Mutations in an antibody Fv directed at a PadR family regulator

The target is a PadR family transcriptional regulator from Halomarina oriensis.

Target sequence: MNQLTGFQRDLLWTVADIQPAIGQEIKRELEEEGYEVVTHGRFYPNMDELVSAGLVEKHVQVPDLRTNTYTLTDEGHRVLEERKRWEADRANPPAQVTAD

Starting Fv, with heavy and light chains each numbered sequentially: VH: EVQLQESGPSLVKPSQTLSLTCSVTGDSVTYRRWSWIRKFPGNKLEYMGYIKSFGGQNYHPSLKSRISITRDTSKNQYYLQLNSVTTEDTATYYCASYLLDVWGAGTTVTVSS VL: DIVLTQSPATLSVTPGDSVSLSCRASQSVGILLHWYQQKSHESPRLLIKYASYLESGIPSRFSGSGSGTDFTLSINSVETEDFGMYFCQQSEESIFTFGGGTKLEIK

Predicted starting complex, target first:
């Protein structure tokens, strides 16, 4: 639960970026970022795991709507910020000069 | 609530660079994607591009060679720069959230000698 | 690019009439089709998202239908405040496109 697969991490980043968003929008974004096809059978179980882990919140806007929107929870945001710092430390060598 | 407001010049000469600012209140420029849209005379709308919540941009293919969208997180602002403008760039420019649920009031820019 | 074709270009009506505006996409956009109203000297206002979901604060006389390539915005009993431009917009691709608009004007 505290360890995300690569796909789950990409899914979490995508939610954070385009929220509030429906599953179709999130799948489209993943496919534009390099996934060939994100199937129903891959997408929804992994999204449900993120919801169960408390990283993503699923919303039904009205009782008669069938399209769920997804948003990032505070814990989801914290997990991504932690990962961002981890990646930044590796991507920015000590000798690099910033333009600003 | 989230509010967006454009600012910048109303007149730009051909071949110059158009620079606009969008001030965001009620949300952070790092929390989602933010867009620029323009409306030409004759009511044609064009989605120009966006900046992602964690950086990075995506632009309309016809504008890629001359557009830049940047941000300043400390001022909670994001910016449009459009180089080498012509009279065909005369339009009303809007900033908006990526999914276009929130729009600024718009600023009209005329490109003329 | 996904081309959105709106028809008619202009629709002249009397307040109280009911109207339908059409948007056709050059390829399927699923339900990723949204409707906006723009009155003179105002920014666009989101009316309908995801083909049929009424945005909060929009009067119930507005409704949307369709999926895939054919979409309709309906206004039941047009009011004087409804006159203006109406645009559809697709979000199937991450660089969005808009329809050319339908002008709703008083007869």
């Amino acid at each position: 639960m505290n360890q995300l697969t690569g796909f789950q991490r990409d899914l979490l980043w995508t939610v954070a970026d385009i929220q509030p968003a429906i599953g179709q929008e999130i799948k489209r974004e993943l496919e534009e970022e390099g996934y060939e096809v994100v199937t129903h059978g891959r997408f929804y179980p992994n999204m449900d795991e993120l919801v169960s882990a408390g990283l993503v919140e699923k919303h039904v806007q009205v009782p008669d709507l069938r399209t769920n929107t997804y948003t990032l929870t505070d814990e989801g945001h914290r997990v991504l910020e932690e990962r961002k710092r981890w990646e930044a430390d590796r991507a920015n060598p000590p000798a690099q000069v910033t333009a600003d | 609530e989230v509010q967006l407001q454009e600012s910048g010049p109303s007149l730009v000469k051909p071949s110059q660079t158009l620079s606009l600012t969008c001030s965001v209140t009620g949300d952070s420029v790092t929390y989602r994607r933010w867009s620029w849209i323009r409306k030409f005379p004759g009511n044609k709308l064009e989605y120009m591009g966006y900046i992602k919540s964690f950086g990075g941009q995506n632009y309309h293919p016809s504008l890629k060679s001359r557009i830049s969208i940047t941000r300043d997180t400390s001022k909670n602002q994001y910016y449009l720069q459009l180089n080498s403008v012509t009279t065909e760039d005369t339009a009303t420019y809007y900033c908006a959230s990526y999914l276009l649920d929130v729009w600024g009031a718009g600023t009209t820019v005329t490109v003329s000698s | 690019d996904i081309v959105l074709t709106q028809s008619p270009a202009t629709l002249s009506v009397t307040p109280g009439d009911s109207v339908s505006l059409s948007c056709r996409a050059s390829q399927s956009v699923g339900i990723l089709l949204h409707w906006y109203q723009q009155k003179s000297h105002e920014s666009p206002r989101l009316l309908i998202k995801y083909a049929s979901y009424l945005e909060s604060g929009i009067p119930s006389r507005f409704s949307g239908s369709g999926s895939g390539t054919d979409f309709t915005l309906s206004i039941n009993s047009v009011e004087t405040e409804d006159f203006g431009m109406y645009f559809c917009q697709q979000s199937e691709e991450s660089i969005f496109t808009f329809g050319g608009g339908t002008k709703l004007e008083i007869k």

Every structure and binding outcome here is a prediction drawn from a modelled interface, not a measurement.

Trial 1. The mutations are heavy S53->L / heavy L99->F / light Y50->R. Heavy S53 hydrogen-bonds to target D17, heavy L99 grazes target I18, P20 and E25, and light Y50 lies against target I22 and hydrogen-bonds to E25. Computed binding is essentially unaltered, so the starting design remains the reference. Heavy L53 touches D17 without hydrogen bonds, and heavy F99 meets I18. Light R50 keeps I22, forms a salt bridge with E25 and bonds to the P20 backbone, possibly offsetting the losses at D17.

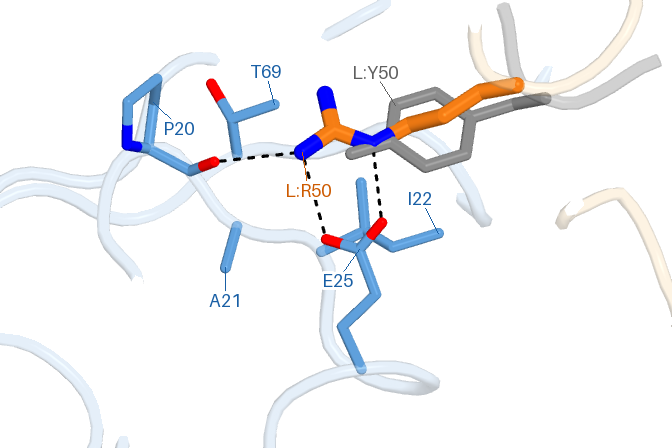
Light Y50->R with target P20, A21, I22, E25 and T69, showing the old side chain in gray, the new in orange and target residues in blue. Each close-up shows one of several predicted models, with close polar atoms joined by dashes; only those that persist from model to model count as bonds in the text.

Trial 2. Light S94->K / light F96->L replaces a serine hydrogen-bonded to target E32 and a phenylalanine with no lasting target contact. The variant's predicted binding parallels the reference, which is retained. Light K94 forms a salt bridge with E32, while light L96 stays clear of the target. Exchanging one polar link to E32 for another apparently adds little.

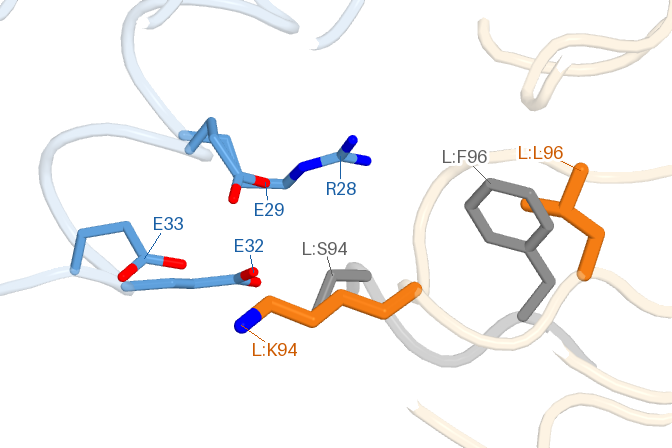
Light S94->K / light F96->L with target R28, E29, E32 and E33.

Trial 3. Heavy S53->Y / light S91->W enlarges two serines that hydrogen-bond to target D17 and R28, respectively. The predicted verdict is strongly destabilizing for binding, and the pair is dropped. The complex cannot be modelled reliably, so contacts offer no explanation, although crowding by either ring is plausible.

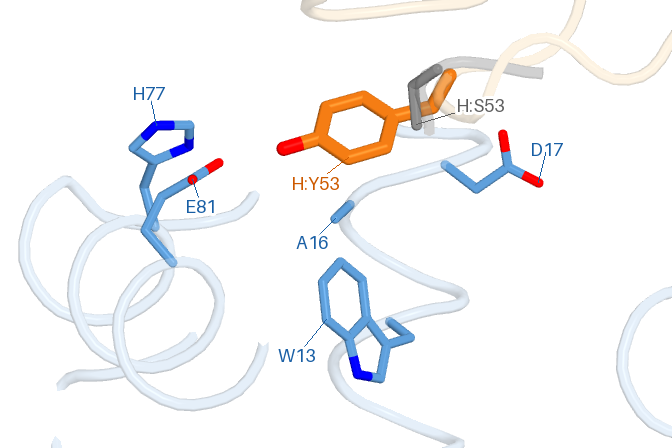
Heavy S53->Y with target W13, A16, D17, H77 and E81.

Trial 4. In light G30->D / light Y53->V, the glycine has no stable partner, while the tyrosine rests on target L65 and T67 and hydrogen-bonds to the latter. Computed binding is tighter, and this variant becomes the reference. Light D30 gains a hydrogen bond to target Q24 and a salt bridge with R66, which light I31 now also touches. Light V53 sits against target Q61 and T67. The new charge pair is a likely contributor, though neither mutation is tested alone.

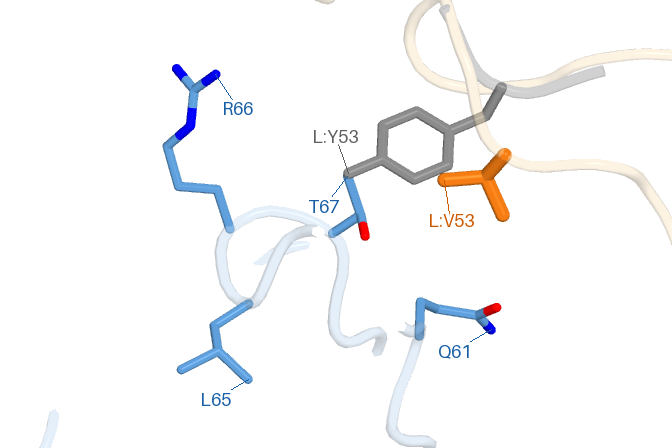
Light Y53->V with target Q61, L65, R66 and T67.

Trial 5. Heavy Y31->H / light Y50->L changes two tyrosines. The first touches target H77 and has a backbone hydrogen bond with Q19; the second covers target I22 and hydrogen-bonds to E25. The variant is predicted to underperform the reference by a wide margin and is discarded. Heavy H31 only brushes target A16 and Q19. Light L50 contacts target I22 and T67 but cannot hydrogen-bond to E25, suggesting a need for the polar group that both tyrosine and arginine supply.

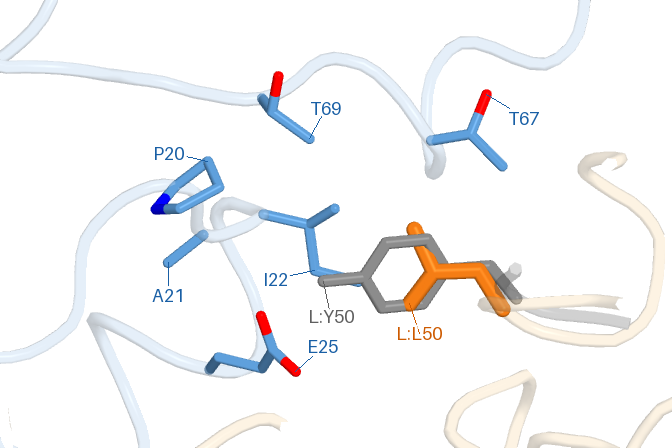
Light Y50->L with target P20, A21, I22, E25, T67 and T69.

Trial 6. The mutations are heavy Y31->G / heavy R33->Y / heavy S53->A. Heavy Y31 contacts target Q19 and H77, heavy R33 lies on target I18 and forms salt bridges with D17 and E29, and heavy S53 hydrogen-bonds to D17. The set is modelled as destabilizing for binding and is not kept. Heavy Y33 retains a backbone bond to D17 and hydrogen-bonds to E29, while the glycine and alanine scarcely reach the target. A neutral ring probably substitutes poorly for a cation between two carboxylates.

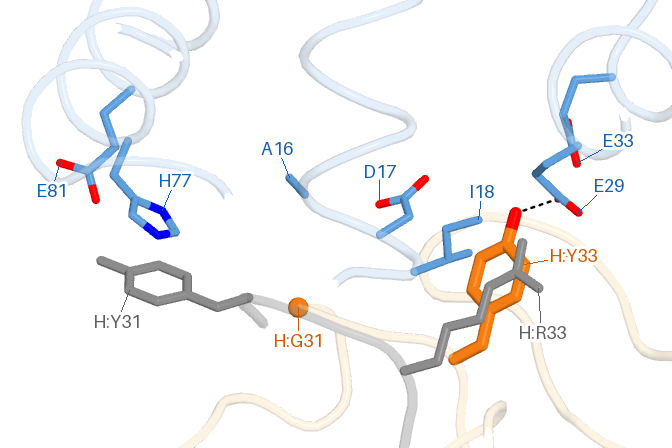
Heavy R33->Y / heavy Y31->G with target A16, D17, I18, E29, E33, H77 and E81.

Trial 7. Heavy R33->H / heavy S53->K alters the arginine linking target D17 and E29 and the serine bonded to D17. Computed binding is much weaker, and the reference stands. Heavy H33 rests on target D17 and I18, and heavy K53 on A16 and D17, but neither forms a salt bridge or hydrogen bond. Histidine is short and mostly uncharged, and the added lysine appears not to compensate.

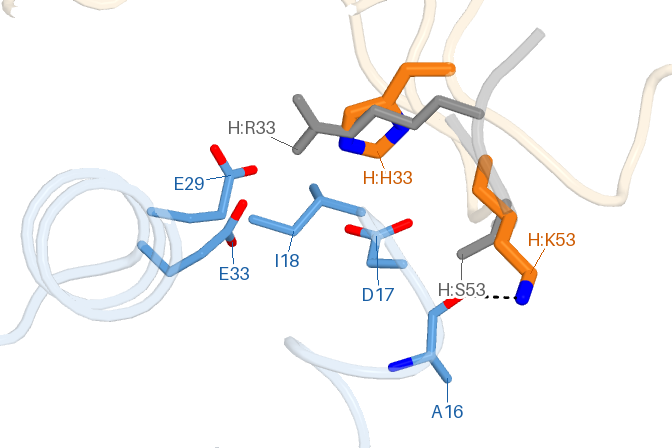
Heavy R33->H / heavy S53->K with target A16, D17, I18, E29 and E33.

Trial 8. Heavy Y98->R / heavy L99->F / light V53->S replaces residues that lie, in order, against target I18, target A21, and target Q61 and T67. In predicted binding the variant underperforms the reference and is set aside. Heavy R98 keeps I18 and adds a salt bridge with target E25, heavy F99 shifts to target P20, and light S53 merely skims Q61. Lost valine packing may outweigh the new bridge, but the effects cannot be separated.

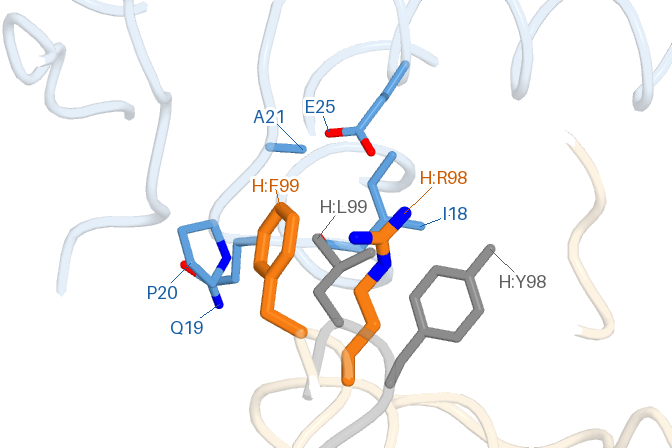
Heavy L99->F / heavy Y98->R with target I18, Q19, P20, A21 and E25.

Trial 9. The mutations are heavy R33->Y / heavy K52->F / light S91->A. The arginine pairs with target D17 and E29, the lysine pairs with target E33, and the serine has a backbone hydrogen bond with target R28. The predicted verdict is severely destabilizing for binding, and the reference is unchanged. No dependable bound structure emerges, so the loss of two cations facing an acidic surface is only a possible cause.

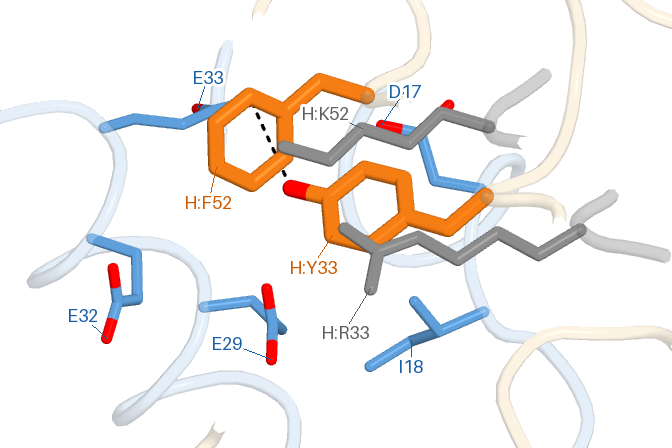
Heavy R33->Y / heavy K52->F with target D17, I18, E29, E32 and E33.

Trial 10. Heavy R33->K / light Y50->I replaces the arginine that spans target D17 and E29 and the tyrosine on target I22 and E25. Computed binding is far weaker, and neither mutation is kept. Heavy K33 pairs with target E29 and E33 but leaves D17, where heavy S53 also loses contacts. Light I50 touches target I22 and T67 and, like leucine, lacks the E25 bond. Either loss could account for the decline.

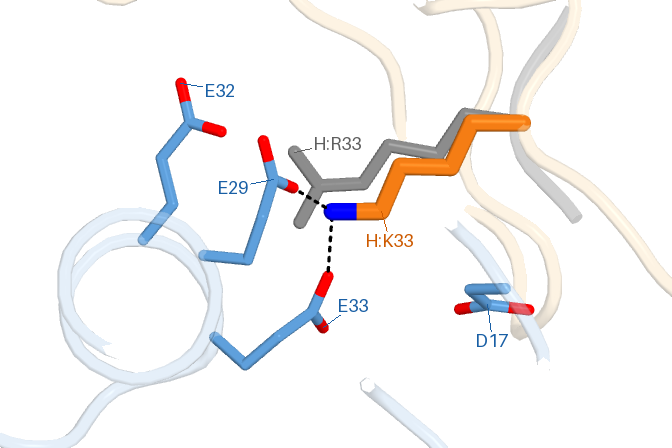
Heavy R33->K, with the old binder laid onto the new pose, beside target D17, E29, E32 and E33.

Trial 11. The mutations are heavy R33->Y / light K49->T / light E92->W. Heavy R33 bridges target D17 and E29, the framework residue light K49 grazes target Q61, and light E92 forms a salt bridge with target R28. The variant is expected to underperform the reference and is dropped. Heavy Y33 again hydrogen-bonds to D17 and E29, light T49 has no regular partner, and light W92 keeps only a backbone bond with R28. The missing salt bridges are a plausible cause.

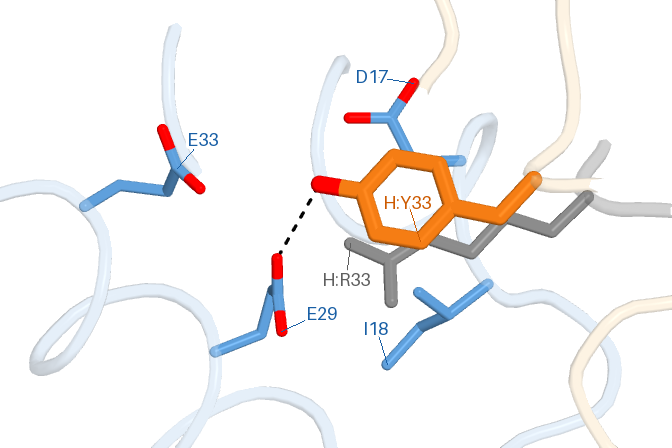
Heavy R33->Y with target D17, I18, E29 and E33.

Trial 12. In heavy K52->S / light E92->R / light S94->R, the lysine pairs with target E33, the glutamate pairs with target R28, and the serine has no persistent contact in this reference. The set is modelled as stabilizing for binding and becomes the reference. Both old salt bridges disappear, as does the bond from light D30 to target Q24. Light R94, however, lies along target R28, E29 and E32 and forms salt bridges with E29, E32 and E33. Its broad guanidinium group may suit this cluster better than lysine, which reaches only E32 in trial 2, though the accompanying mutations differ.

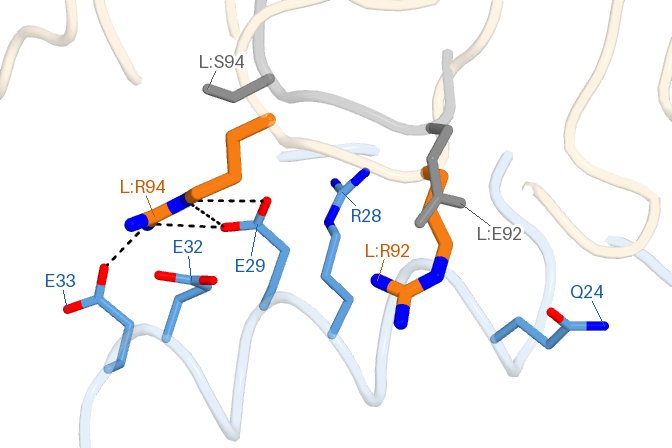
Light S94->R / light E92->R with target Q24, R28, E29, E32 and E33.

Trial 13. Heavy Y31->E / light K49->I changes a tyrosine resting on target H77 and a lysine marginally touching target Q61. Computed binding is about the same, so the reference is retained. Heavy E31 only skims target A16 and H77, and light I49 remains at the edge of Q61. Both positions seem peripheral. Light D30 loses its bridge to target R66, and the contacts do not explain why this costs so little.

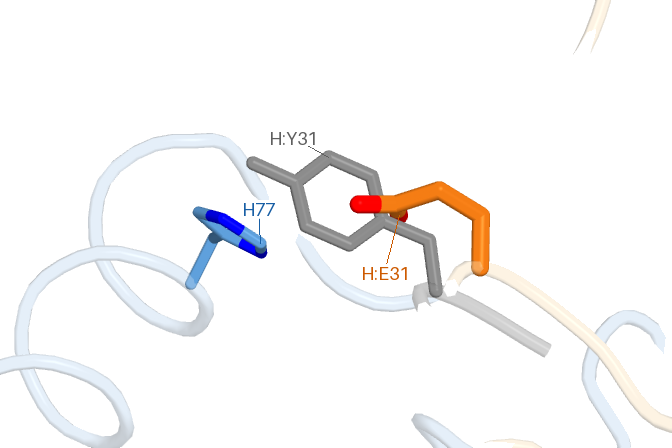
Heavy Y31->E with target H77.

Trial 14. Heavy Y31->S / heavy L99->A shortens side chains that contact target H77 and A21, respectively. The variant's predicted binding outperforms the reference, and both mutations are carried forward. Heavy S31 lightly touches target A16, Q19 and H77, heavy A99 settles against target P20, and light I31 gains contact with target I22. Less bulk may let this target loop sit closer, although neither mutation can be credited alone.

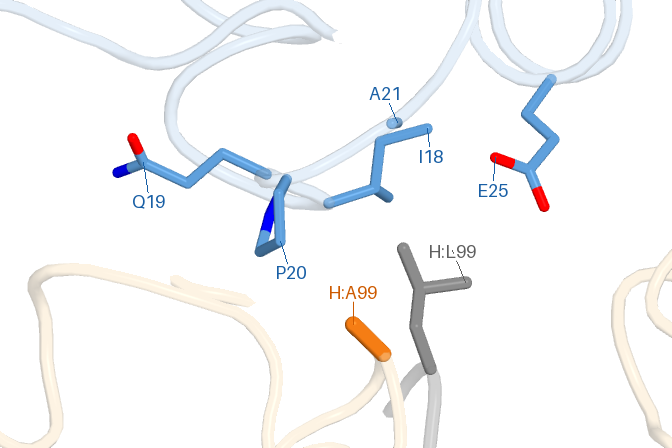
Heavy L99->A with target I18, Q19, P20, A21 and E25.

Trial 15. Heavy R33->K / heavy S53->R replaces two partners of target D17, the first of which also pairs with E29. The predicted verdict is strongly destabilizing for binding, and the pair is rejected. Heavy K33 keeps the E29 bridge and the backbone bond to D17, but loses the D17 bridge. Heavy R53 contacts target W13, A16 and D17 and pairs with E81. As in trial 10, lysine seems unable to bridge D17 and E29 together.

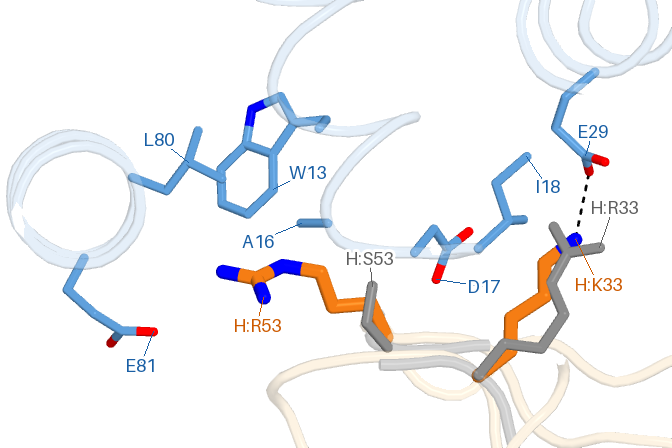
Heavy R33->K / heavy S53->R with target W13, A16, D17, I18, E29, L80 and E81.

Trial 16. Heavy D101->N / light E93->Q neutralizes acids that graze target P20 and R28, respectively. Computed binding is essentially unaltered, and the reference stands. Both amides remain just as marginal, suggesting that these charges matter little. New contacts from heavy R32 to target Q19 and heavy Y98 to target R28 bring no evident benefit.

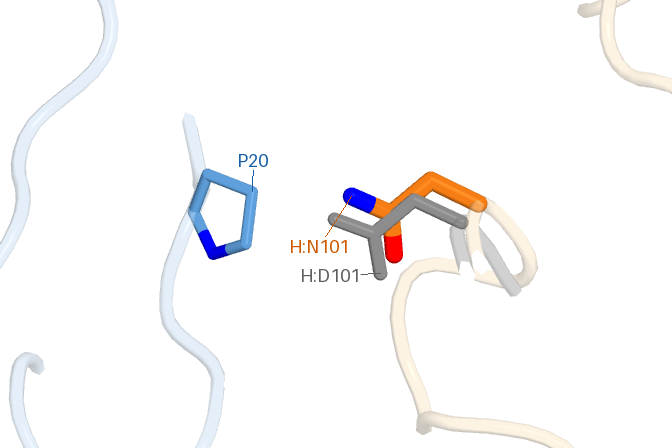
Heavy D101->N with target P20.

The best design is the trial 14 variant, which carries heavy Y31->S / K52->S / L99->A and light G30->D / Y53->V / E92->R / S94->R. Its interface is modelled with confidence, and its predicted binding is far better than that of the starting Fv.

Final sequence: VH: EVQLQESGPSLVKPSQTLSLTCSVTGDSVTSRRWSWIRKFPGNKLEYMGYISSFGGQNYHPSLKSRISITRDTSKNQYYLQLNSVTTEDTATYYCASYALDVWGAGTTVTVSS VL: DIVLTQSPATLSVTPGDSVSLSCRASQSVDILLHWYQQKSHESPRLLIKYASVLESGIPSRFSGSGSGTDFTLSINSVETEDFGMYFCQQSRERIFTFGGGTKLEIK

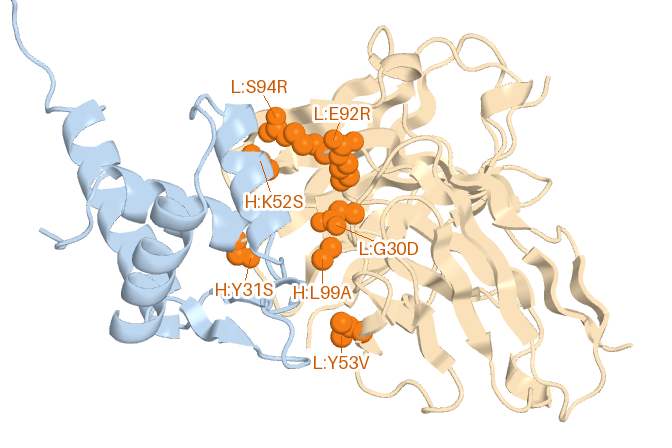
The final complex, with the target in pale blue, the binder in pale orange and side chains that differ from the start as orange spheres.

The predictions favor a binder that meets this target's acidic helical surface with well-placed arginines: heavy R33 between target D17 and E29, and light R94 among target E29, E32 and E33. They also favor an acid at light 30 facing target Q24 and R66, and a residue at light 50, tyrosine or possibly arginine, that both covers target I22 and bonds to E25. Serines suit heavy 53, beside target D17, and light 91, beside target E25 and R28. Nonpolar contact comes from heavy Y98 on target I18, a small heavy A99 on P20, light I31 and L32 on I22, and light V53 on Q61 and T67.

Because every trial combines mutations, these preferences are inferences. The most consistent warning is against replacing heavy R33, even with lysine, since every such variant has weaker predicted binding. The predictions also discourage purely aliphatic residues at light 50 and, less certainly, aromatic or long basic residues at heavy 53 and substitutions at light 91.